Q: The target is a bacterial DUF4160 domain-containing protein: MGKVESFNLDGLDLFFNSHDHWPPHFHVRKPGQWEIRVFFLLCNQENGLNFQVKWPANAKISSKEKKQILDHVLANRSTLLIEWEAKVCTWEN

The starting binder is a nanobody: QLQLVESGGGLVQAGGSMRLSCAASRNTSTYVMGWHRQAPGKQRELVAKIFGVLPRYADSVKGRFTISRDNTKNTVYLQMNSLKVEDTAVYYCAAEDPNTHEEYWGQGTQVTVSS

Folding the sequences together gives this model.
Amino acid sequence: MGKVESFNLDGLDLFFNSHDHWPPHFHVRKPGQWEIRVFFLLCNQENGLNFQVKWPANAKISSKEKKQILDHVLANRSTLLIEWEAKVCTWEN
Amino acid sequence: QLQLVESGGGLVQAGGSMRLSCAASRNTSTYVMGWHRQAPGKQRELVAKIFGVLPRYADSVKGRFTISRDNTKNTVYLQMNSLKVEDTAVYYCAAEDPNTHEEYWGQGTQVTVSS
Repeated sequence: MGKVESFNLDGLDLFFNSHDHWPPHFHVRKPGQWEIRVFFLLCNQENGLNFQVKWPANAKISSKEKKQILDHVLANRSTLLIEWEAKVCTWEN
Repeated sequence: QLQLVESGGGLVQAGGSMRLSCAASRNTSTYVMGWHRQAPGKQRELVAKIFGVLPRYADSVKGRFTISRDNTKNTVYLQMNSLKVEDTAVYYCAAEDPNTHEEYWGQGTQVTVSS
């Protein structure tokens, strides 16, 4: 499990799983409460944060939390991709 | 439900070019879109895939094939240049939802490269 170095958010764990599959994403965990996968290449201002809840099925991510994550994703998208490619298995050829 | 329809296949001489199209029945901007191929007697193999603007290619086609998408037309393309006889196969368009891993497949289009 590799820590996301591109940015930090207080109270949230940001990480890559080294065995994650394509396409590029990272994980955001609020300890004890929820975990989501963020598909940062699809995030934009018009449609907002592109994510999928990993657990729990009824997770409640606040609008403030979504906005914080989105703003940092948009500011750091290229470095997130560089980090993902360095820390996660790429296509096996 | 998502339906995919390939077109553009046919007969081409080695060294030639061909463009395949894959029309989707609805928006696929959030999907991993890809092209696979299956030659007679062989297992189906991934040729190219694209997510957002990020493409990936099999080593055997890198530099010769280009995957692209036009989200306004819900269409994915495969531009194939410098075709070889070994590229002869049925080419399938595929879509994968990265959240559910559900896959959708077209019926395929034949590409035949003659020497």

Where do they meet?

A: The site includes a hydrophobic patch of target Trp22, Pro23, Pro24, Phe39, Leu41 and Leu42, along with polar Asn44, Asn47, Asn50 and Gln52. All structures and binding effects here are computed, not measured. Numbering is sequential along each chain and follows no antibody scheme.

Q: Is it a gain, a loss or no change from Gly52Leu, Tyr57Phe and Ala58Gly?

A: A large predicted loss. In CDR2, Leu52 packs against target Leu41 and Leu42, where glycine only grazes Leu42. But binder positions 57 and 58 lose their light contact with target Trp91, and the pose shifts. The added bulk may displace its neighbours.

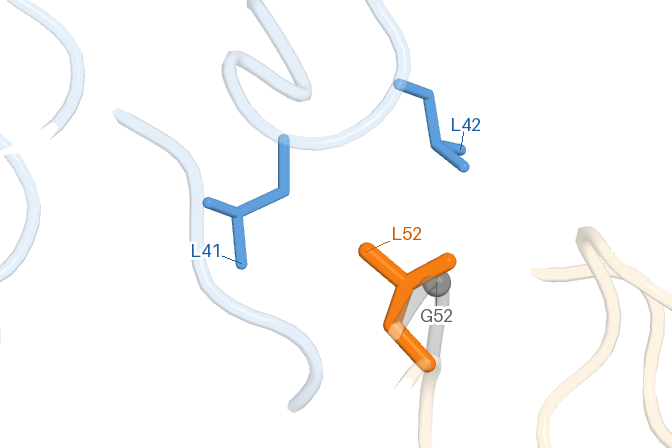
Gly52Leu beside target Leu41 and Leu42, with the old side chain gray, the new one orange and target residues blue. The close-ups each come from a single predicted structure, whose polar contacts are dashed; only those that persist from model to model count as bonds in the text.

Q: Is the binder worse than the starting design after Lys49Gln, Leu54Asn and Pro98Ala?

A: Yes, it is predicted to bind far worse, with no reliable pose. Originally, Lys49 lies against target Trp22 and Trp91, Leu54 against target Trp22, Pro24, Leu41 and Leu81, and Pro98 against target Pro23 and Phe39. Smaller or more polar replacements probably cover these greasy surfaces poorly.

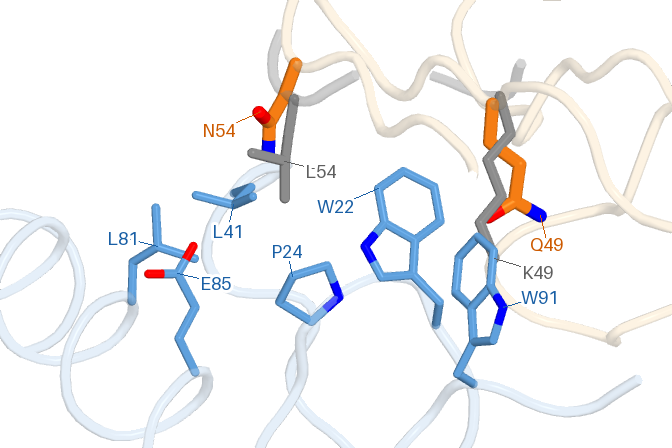
Leu54Asn and Lys49Gln near target Trp22, Pro24, Leu41 and Trp91.

Q: Do Thr30Ile, Ile50Glu and Arg56Tyr weaken or strengthen binding?

A: They greatly weaken predicted binding. The original Thr30 rests on target Leu42 and Arg56 on target Trp22 and Trp91, while Ile50 hardly reaches the target. The mutant cannot be placed with confidence, so the cause is unclear.

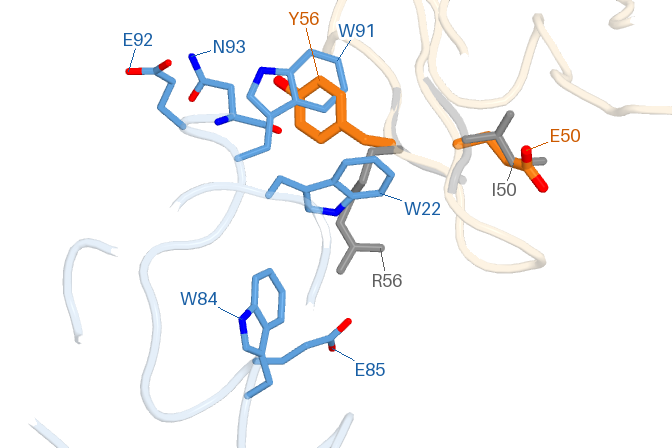
Arg56Tyr and Ile50Glu, overlaid on the earlier pose, near target Trp22 and Trp91.

Q: Is the Ser29Ala, Phe51Val and Pro98Asn mutant a better binder?

A: Yes, it is predicted to be better, and becomes the best design so far. In a shifted pose, Val51 in CDR2 keeps phenylalanine's contacts with target Trp22, Pro23, Leu41 and Leu42, giving up Phe39. Asn98 in CDR3 retains proline's packing and adds target Leu42 and a backbone hydrogen bond to target Gln52. Ala29 stays peripheral. The compact valine may let CDR3 settle differently, though no substitution is isolated.

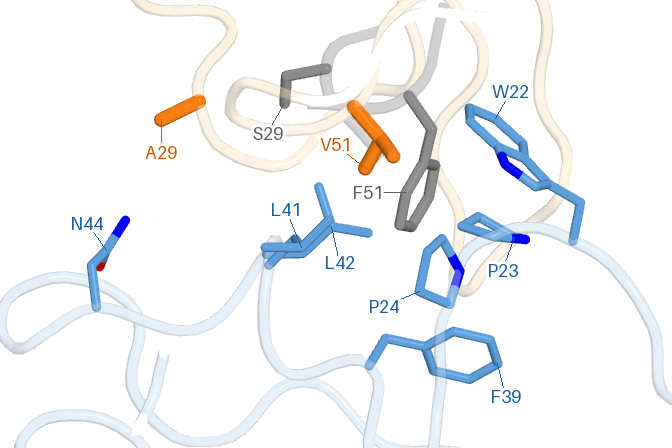
Phe51Val and Ser29Ala with target Trp22, Pro23, Leu41, Leu42 and Asn44.

Q: Do Thr30Asn and Asn98Pro make that design stick better?

A: No, predicted binding worsens. Binder position 30 keeps its contact with target Asn47, but Pro98 loses target Phe39 and the backbone bond to Gln52. Proline restricts the backbone and cannot donate a hydrogen bond, which may matter here.

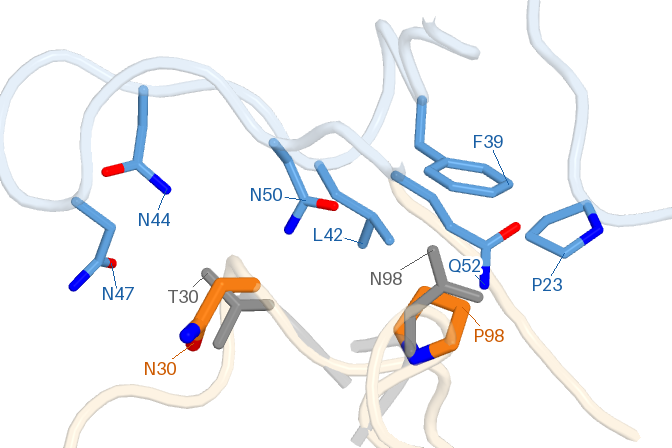
Asn98Pro and Thr30Asn with target Phe39, Asn47 and Gln52.

Q: Gain, loss or no change from Lys49Ser, Val51Ala and Asn98Thr?

A: A large computed loss. The binder adopts a different pose: positions 51 and 98 lose steady contact, and position 49 trades target Trp22 for a hydrogen bond to the backbone of target Ala57. The smaller side chains may be insufficient to anchor the earlier pose.

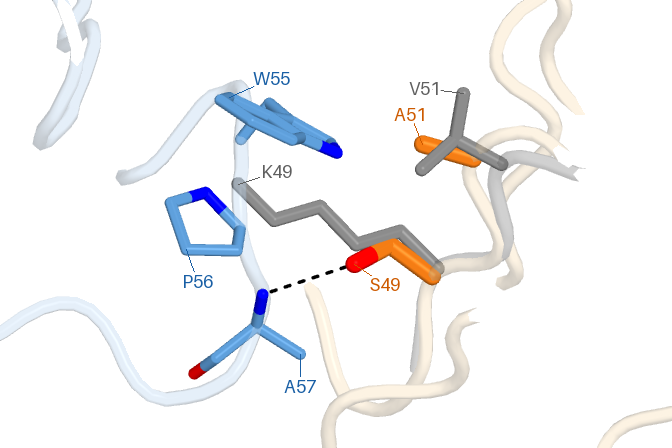
Val51Ala and Lys49Ser near target Trp55, Pro56 and Ala57, with the old binder overlaid on the new pose.

Q: Is the binder worse after Thr30Asn and Asn99Val?

A: No, it is predicted to bind better, and both substitutions carry forward. Asn30 in CDR1 meets target Asn47 as threonine does, and Val99, like the asparagine it replaces, only skims target Asn50 and Phe51. Binder Asn98 even loses target Pro23, so these contacts don't explain the gain.

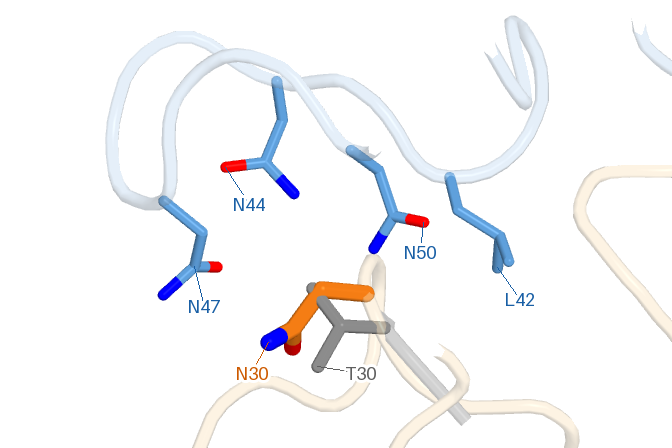
Thr30Asn with target Leu42, Asn44, Asn47 and Asn50.

Q: Do Val32Phe, Leu54Phe and Asn98Ser weaken or strengthen binding?

A: They sharply weaken modelled binding, leaving no dependable pose. Beforehand, Val32 touches target Trp22, Leu54 meets target Pro24, Leu41 and Trp84, and Asn98 hydrogen-bonds to target Asn50. The rings may crowd the patch, and serine may fall short of asparagine's partners.

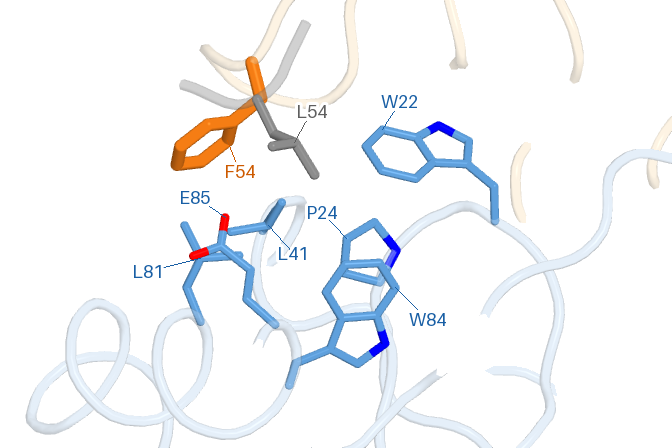
Leu54Phe among target Pro24, Leu41 and Trp84.

Q: Does the Asn30Pro and Tyr31Glu mutant beat the best design so far?

A: No, it is predicted to be far poorer, and its placement is uncertain. Asn30 normally sits against target Asn47, and Tyr31 brushes target Leu42. Proline could distort CDR1, while glutamate would bring charge near a hydrophobic residue.

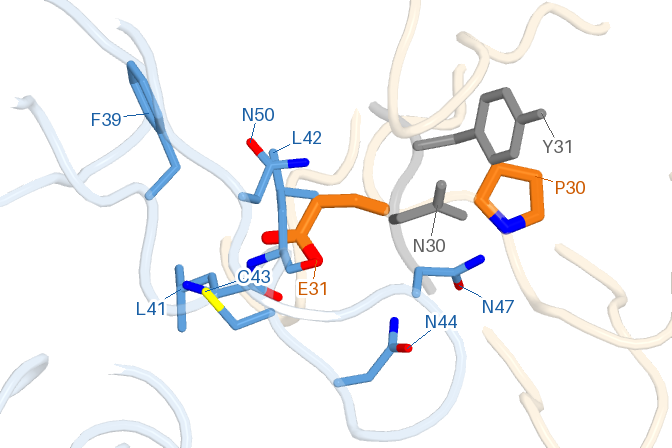
Asn30Pro and Tyr31Glu, overlaid on the earlier pose, near target Leu42 and Asn47.

Q: Do Val51Met and Asn98Ile make the binder stick better?

A: No, computed binding is much worse, with no convincing pose. Methionine may fit poorly in valine's place among target Trp22, Pro23, Leu41 and Leu42, and isoleucine's side chain cannot reproduce asparagine's hydrogen bond to target Asn50.

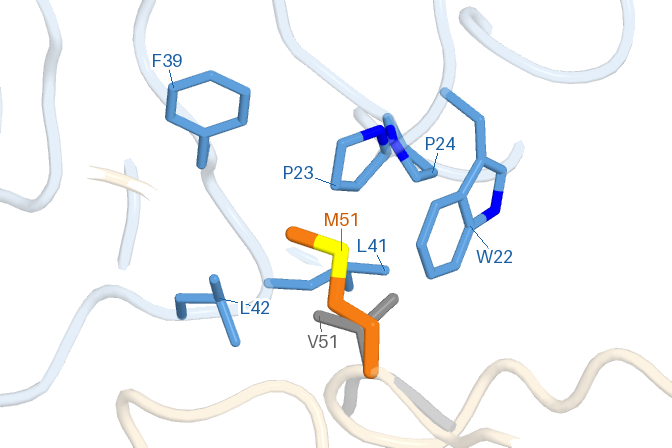
Val51Met among target Trp22, Pro23, Leu41 and Leu42.

Q: Gain, loss or no change from Tyr31Met and Val53Asp?

A: A predicted gain, and both join the best design so far. Met31 only grazes target Leu42, as tyrosine does, and Asp53 gives up valine's faint contact with target Leu81. The charge may be tolerated because it stays off the patch, but the contacts leave the improvement unexplained.

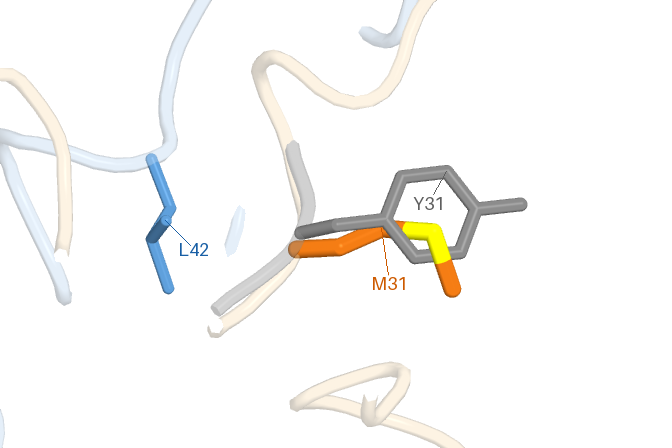
Tyr31Met beside target Leu42.

Q: Is the binder worse after Ala29Ser and Asn98Pro?

A: Yes, it is expected to bind worse. Ser29 turns alanine's light contacts into hydrogen bonds with target Asn44 and Asn47, and CDR1 gains others nearby. Pro98 still packs, but loses the bonds to target Asn50 and Gln52. The CDR1 additions apparently fail to compensate.

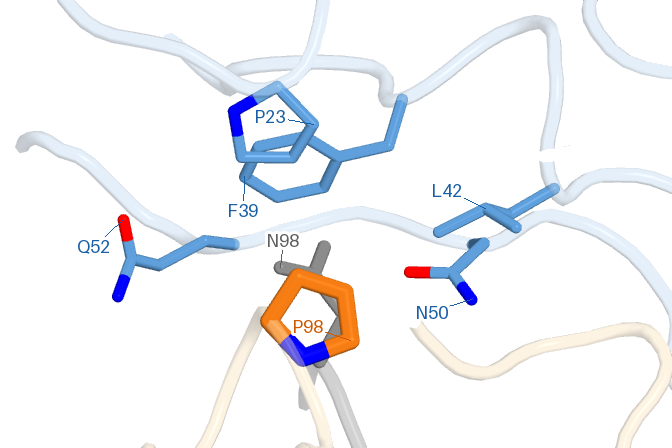
Asn98Pro with target Phe39, Leu42, Asn50 and Gln52.

Q: Do Asn27Tyr and Leu54Asp weaken or strengthen binding?

A: They weaken it severely in the prediction, and no trustworthy pose emerges. Asn27 scarcely reaches target Asn47, whereas Leu54 rests on target Pro24 and Leu41. Burying aspartate's charge there is a plausible cause, since it would shed water without gaining a polar partner.

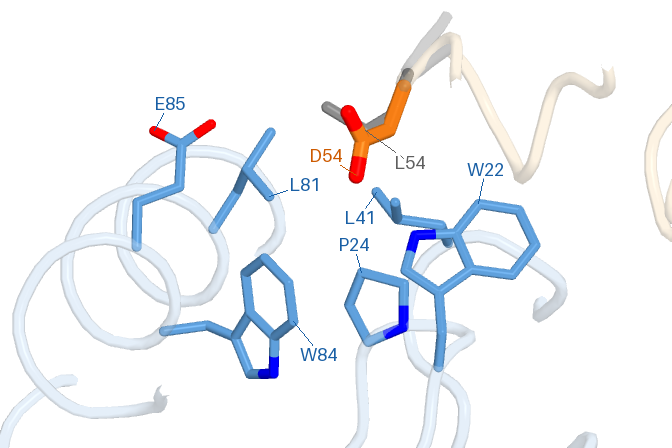
Leu54Asp, overlaid on the earlier pose, near target Pro24 and Leu41.

Q: Is the Met31Phe and Asn98Pro mutant a better binder?

A: No, it is modelled as far poorer. Binder position 31 still just brushes target Leu42. Pro98 again forfeits the bonds to target Asn50 and Gln52, although binder Val99 picks up a backbone bond to the latter. The contacts don't account for the size of this loss.

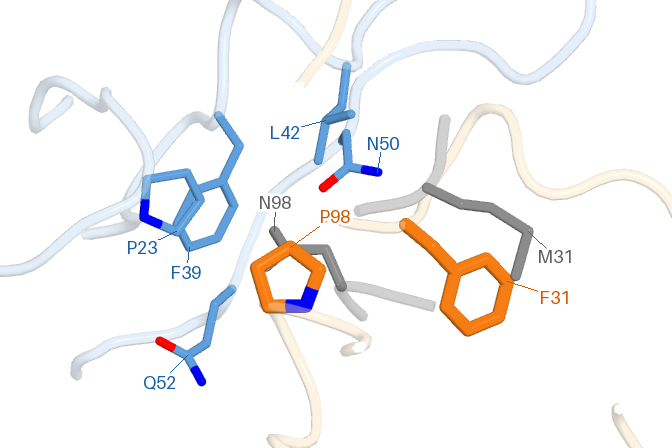
Asn98Pro and Met31Phe with target Leu42, Asn50 and Gln52.

Q: Do Ala29Ser, Asn30Thr and Val51Phe make the binder stick better?

A: No, these reversions make predicted binding much worse. Ser29 stays marginal, and position 30 moves from target Asn47 to Leu42. Binder Phe51 regains target Phe39, while Asn98 loses target Leu42 and its bond to Asn50. The larger ring may gain its contact at CDR3's expense.

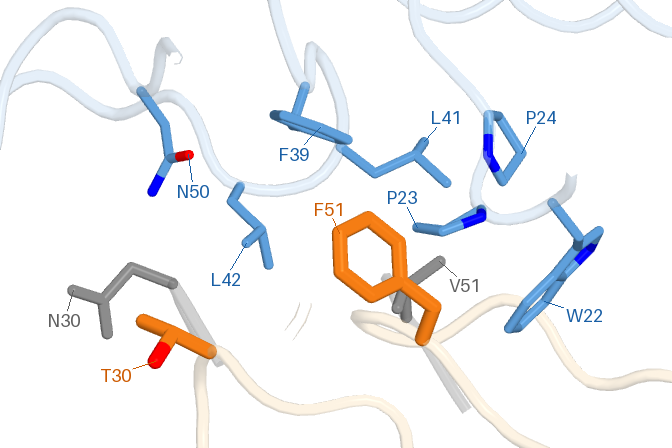
Val51Phe and Asn30Thr with target Trp22, Phe39, Leu42 and Asn50.

Q: Gain, loss or no change from Ala29Phe and Asn98Asp?

A: A large predicted loss, without a reliable pose. Ala29 lies close to target Leu41, Leu42 and Asn44, where a ring may not fit. Asp98 keeps asparagine's shape but lacks its side-chain hydrogen-bond donor, and would put charge against target Phe39 and Leu42.

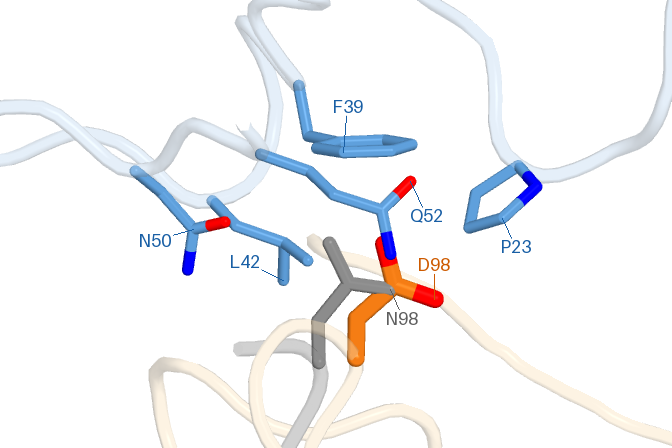
Asn98Asp with target Phe39, Leu42, Asn50 and Gln52.

Q: Is the binder worse after Ala29Arg, Asn30Thr and Val99Asn?

A: Yes, its computed binding is worse. Arg29 forms a salt bridge with target Glu46, Thr30 keeps target Asn47, and Asn99 hydrogen-bonds to target Asn50 and the backbone of target Phe51. The alanine and valine they replace at 29 and 99 make only glancing contacts, but exposed polar bonds compete with water and may add little.

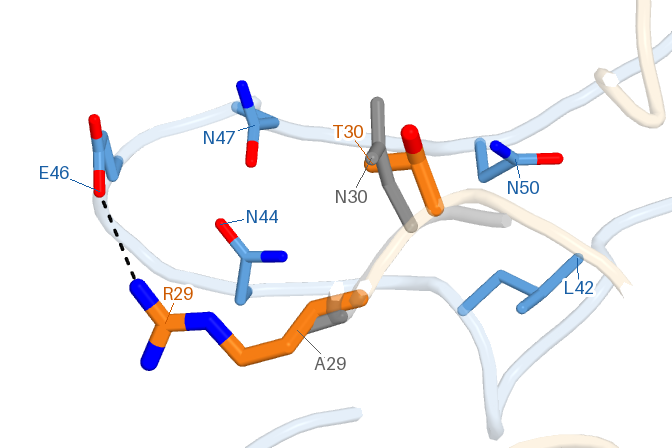
Asn30Thr and Ala29Arg with target Glu46 and Asn47.

Q: Do Val51Glu and Asn98Ile weaken or strengthen binding?

A: They greatly weaken expected binding, and the pose is unresolved. Glutamate would bring charge into valine's hydrophobic seat on target Trp22, Pro23, Leu41 and Leu42, while isoleucine removes the amide that bonds to target Asn50. Either could be responsible.

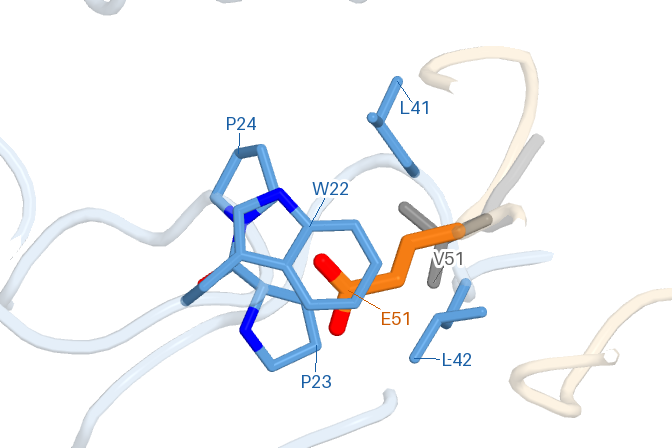
Val51Glu, overlaid on the earlier pose, among target Trp22, Pro23, Leu41 and Leu42.

Q: Is the Asn27Trp and Lys49Asn mutant better than the best design so far?

A: No, it is a poorer binder in the prediction. Trp27 turns a faint contact with target Asn47 into a hydrogen bond, and Asn49 still touches target Trp22. Lysine's long, positively charged side chain may suit that ring better, but the contacts don't settle it.

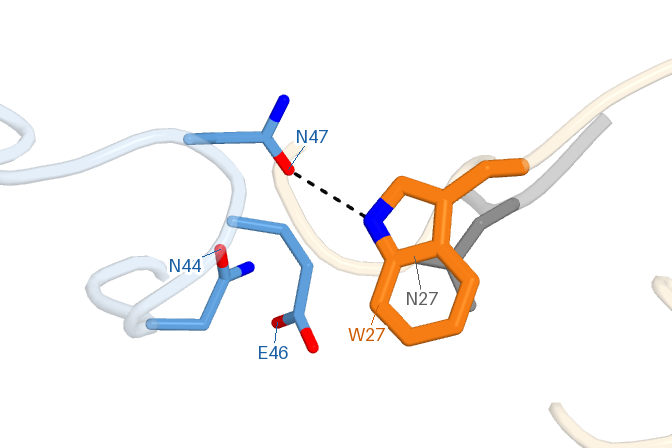
Asn27Trp with target Asn44, Glu46 and Asn47.

Q: Which design is best overall?

A: The one carrying Ser29Ala, Thr30Asn, Tyr31Met, Phe51Val, Val53Asp, Pro98Asn and Asn99Val. It is predicted to bind far better than the start, with a confidently modelled interface: QLQLVESGGGLVQAGGSMRLSCAASRNTANMVMGWHRQAPGKQRELVAKIVGDLPRYADSVKGRFTISRDNTKNTVYLQMNSLKVEDTAVYYCAAEDNVTHEEYWGQGTQVTVSS

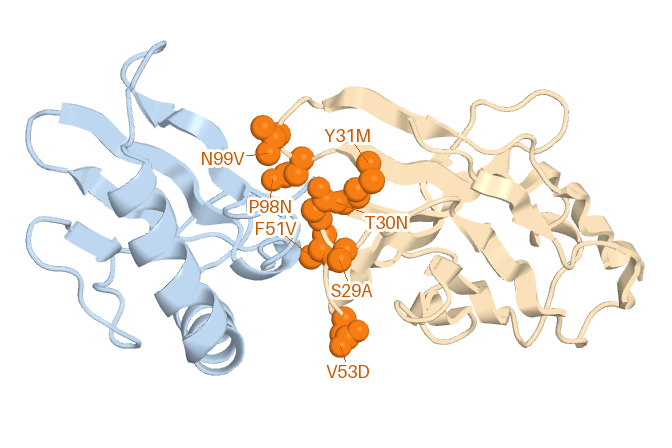
The final complex, with the target pale blue, the binder pale orange and side chains that differ from the start as orange spheres.

Q: What does this target want from a binder?

A: The predictions favor moderately sized aliphatic side chains on its hydrophobic patch: binder Val51 against target Trp22, Pro23, Leu41 and Leu42, and binder Leu54 against target Pro24 and Leu41. Binder Val32, Lys49 and Arg56 add packing around target Trp22. Toward the polar residues they favor neutral amides. Binder Asn30 meets target Asn47, and binder Asn98 combines packing against target Phe39 and Leu42 with hydrogen bonds to Asn50 and Gln52.

Because the substitutions come in groups, these preferences are inferences. The predictions argue against charge or extra bulk at binder positions 51 and 54, shortening Lys49, and replacing Asn98. They also give little reason to chase extra polar bonds at the rim, since mutants that gain them can still fare worse.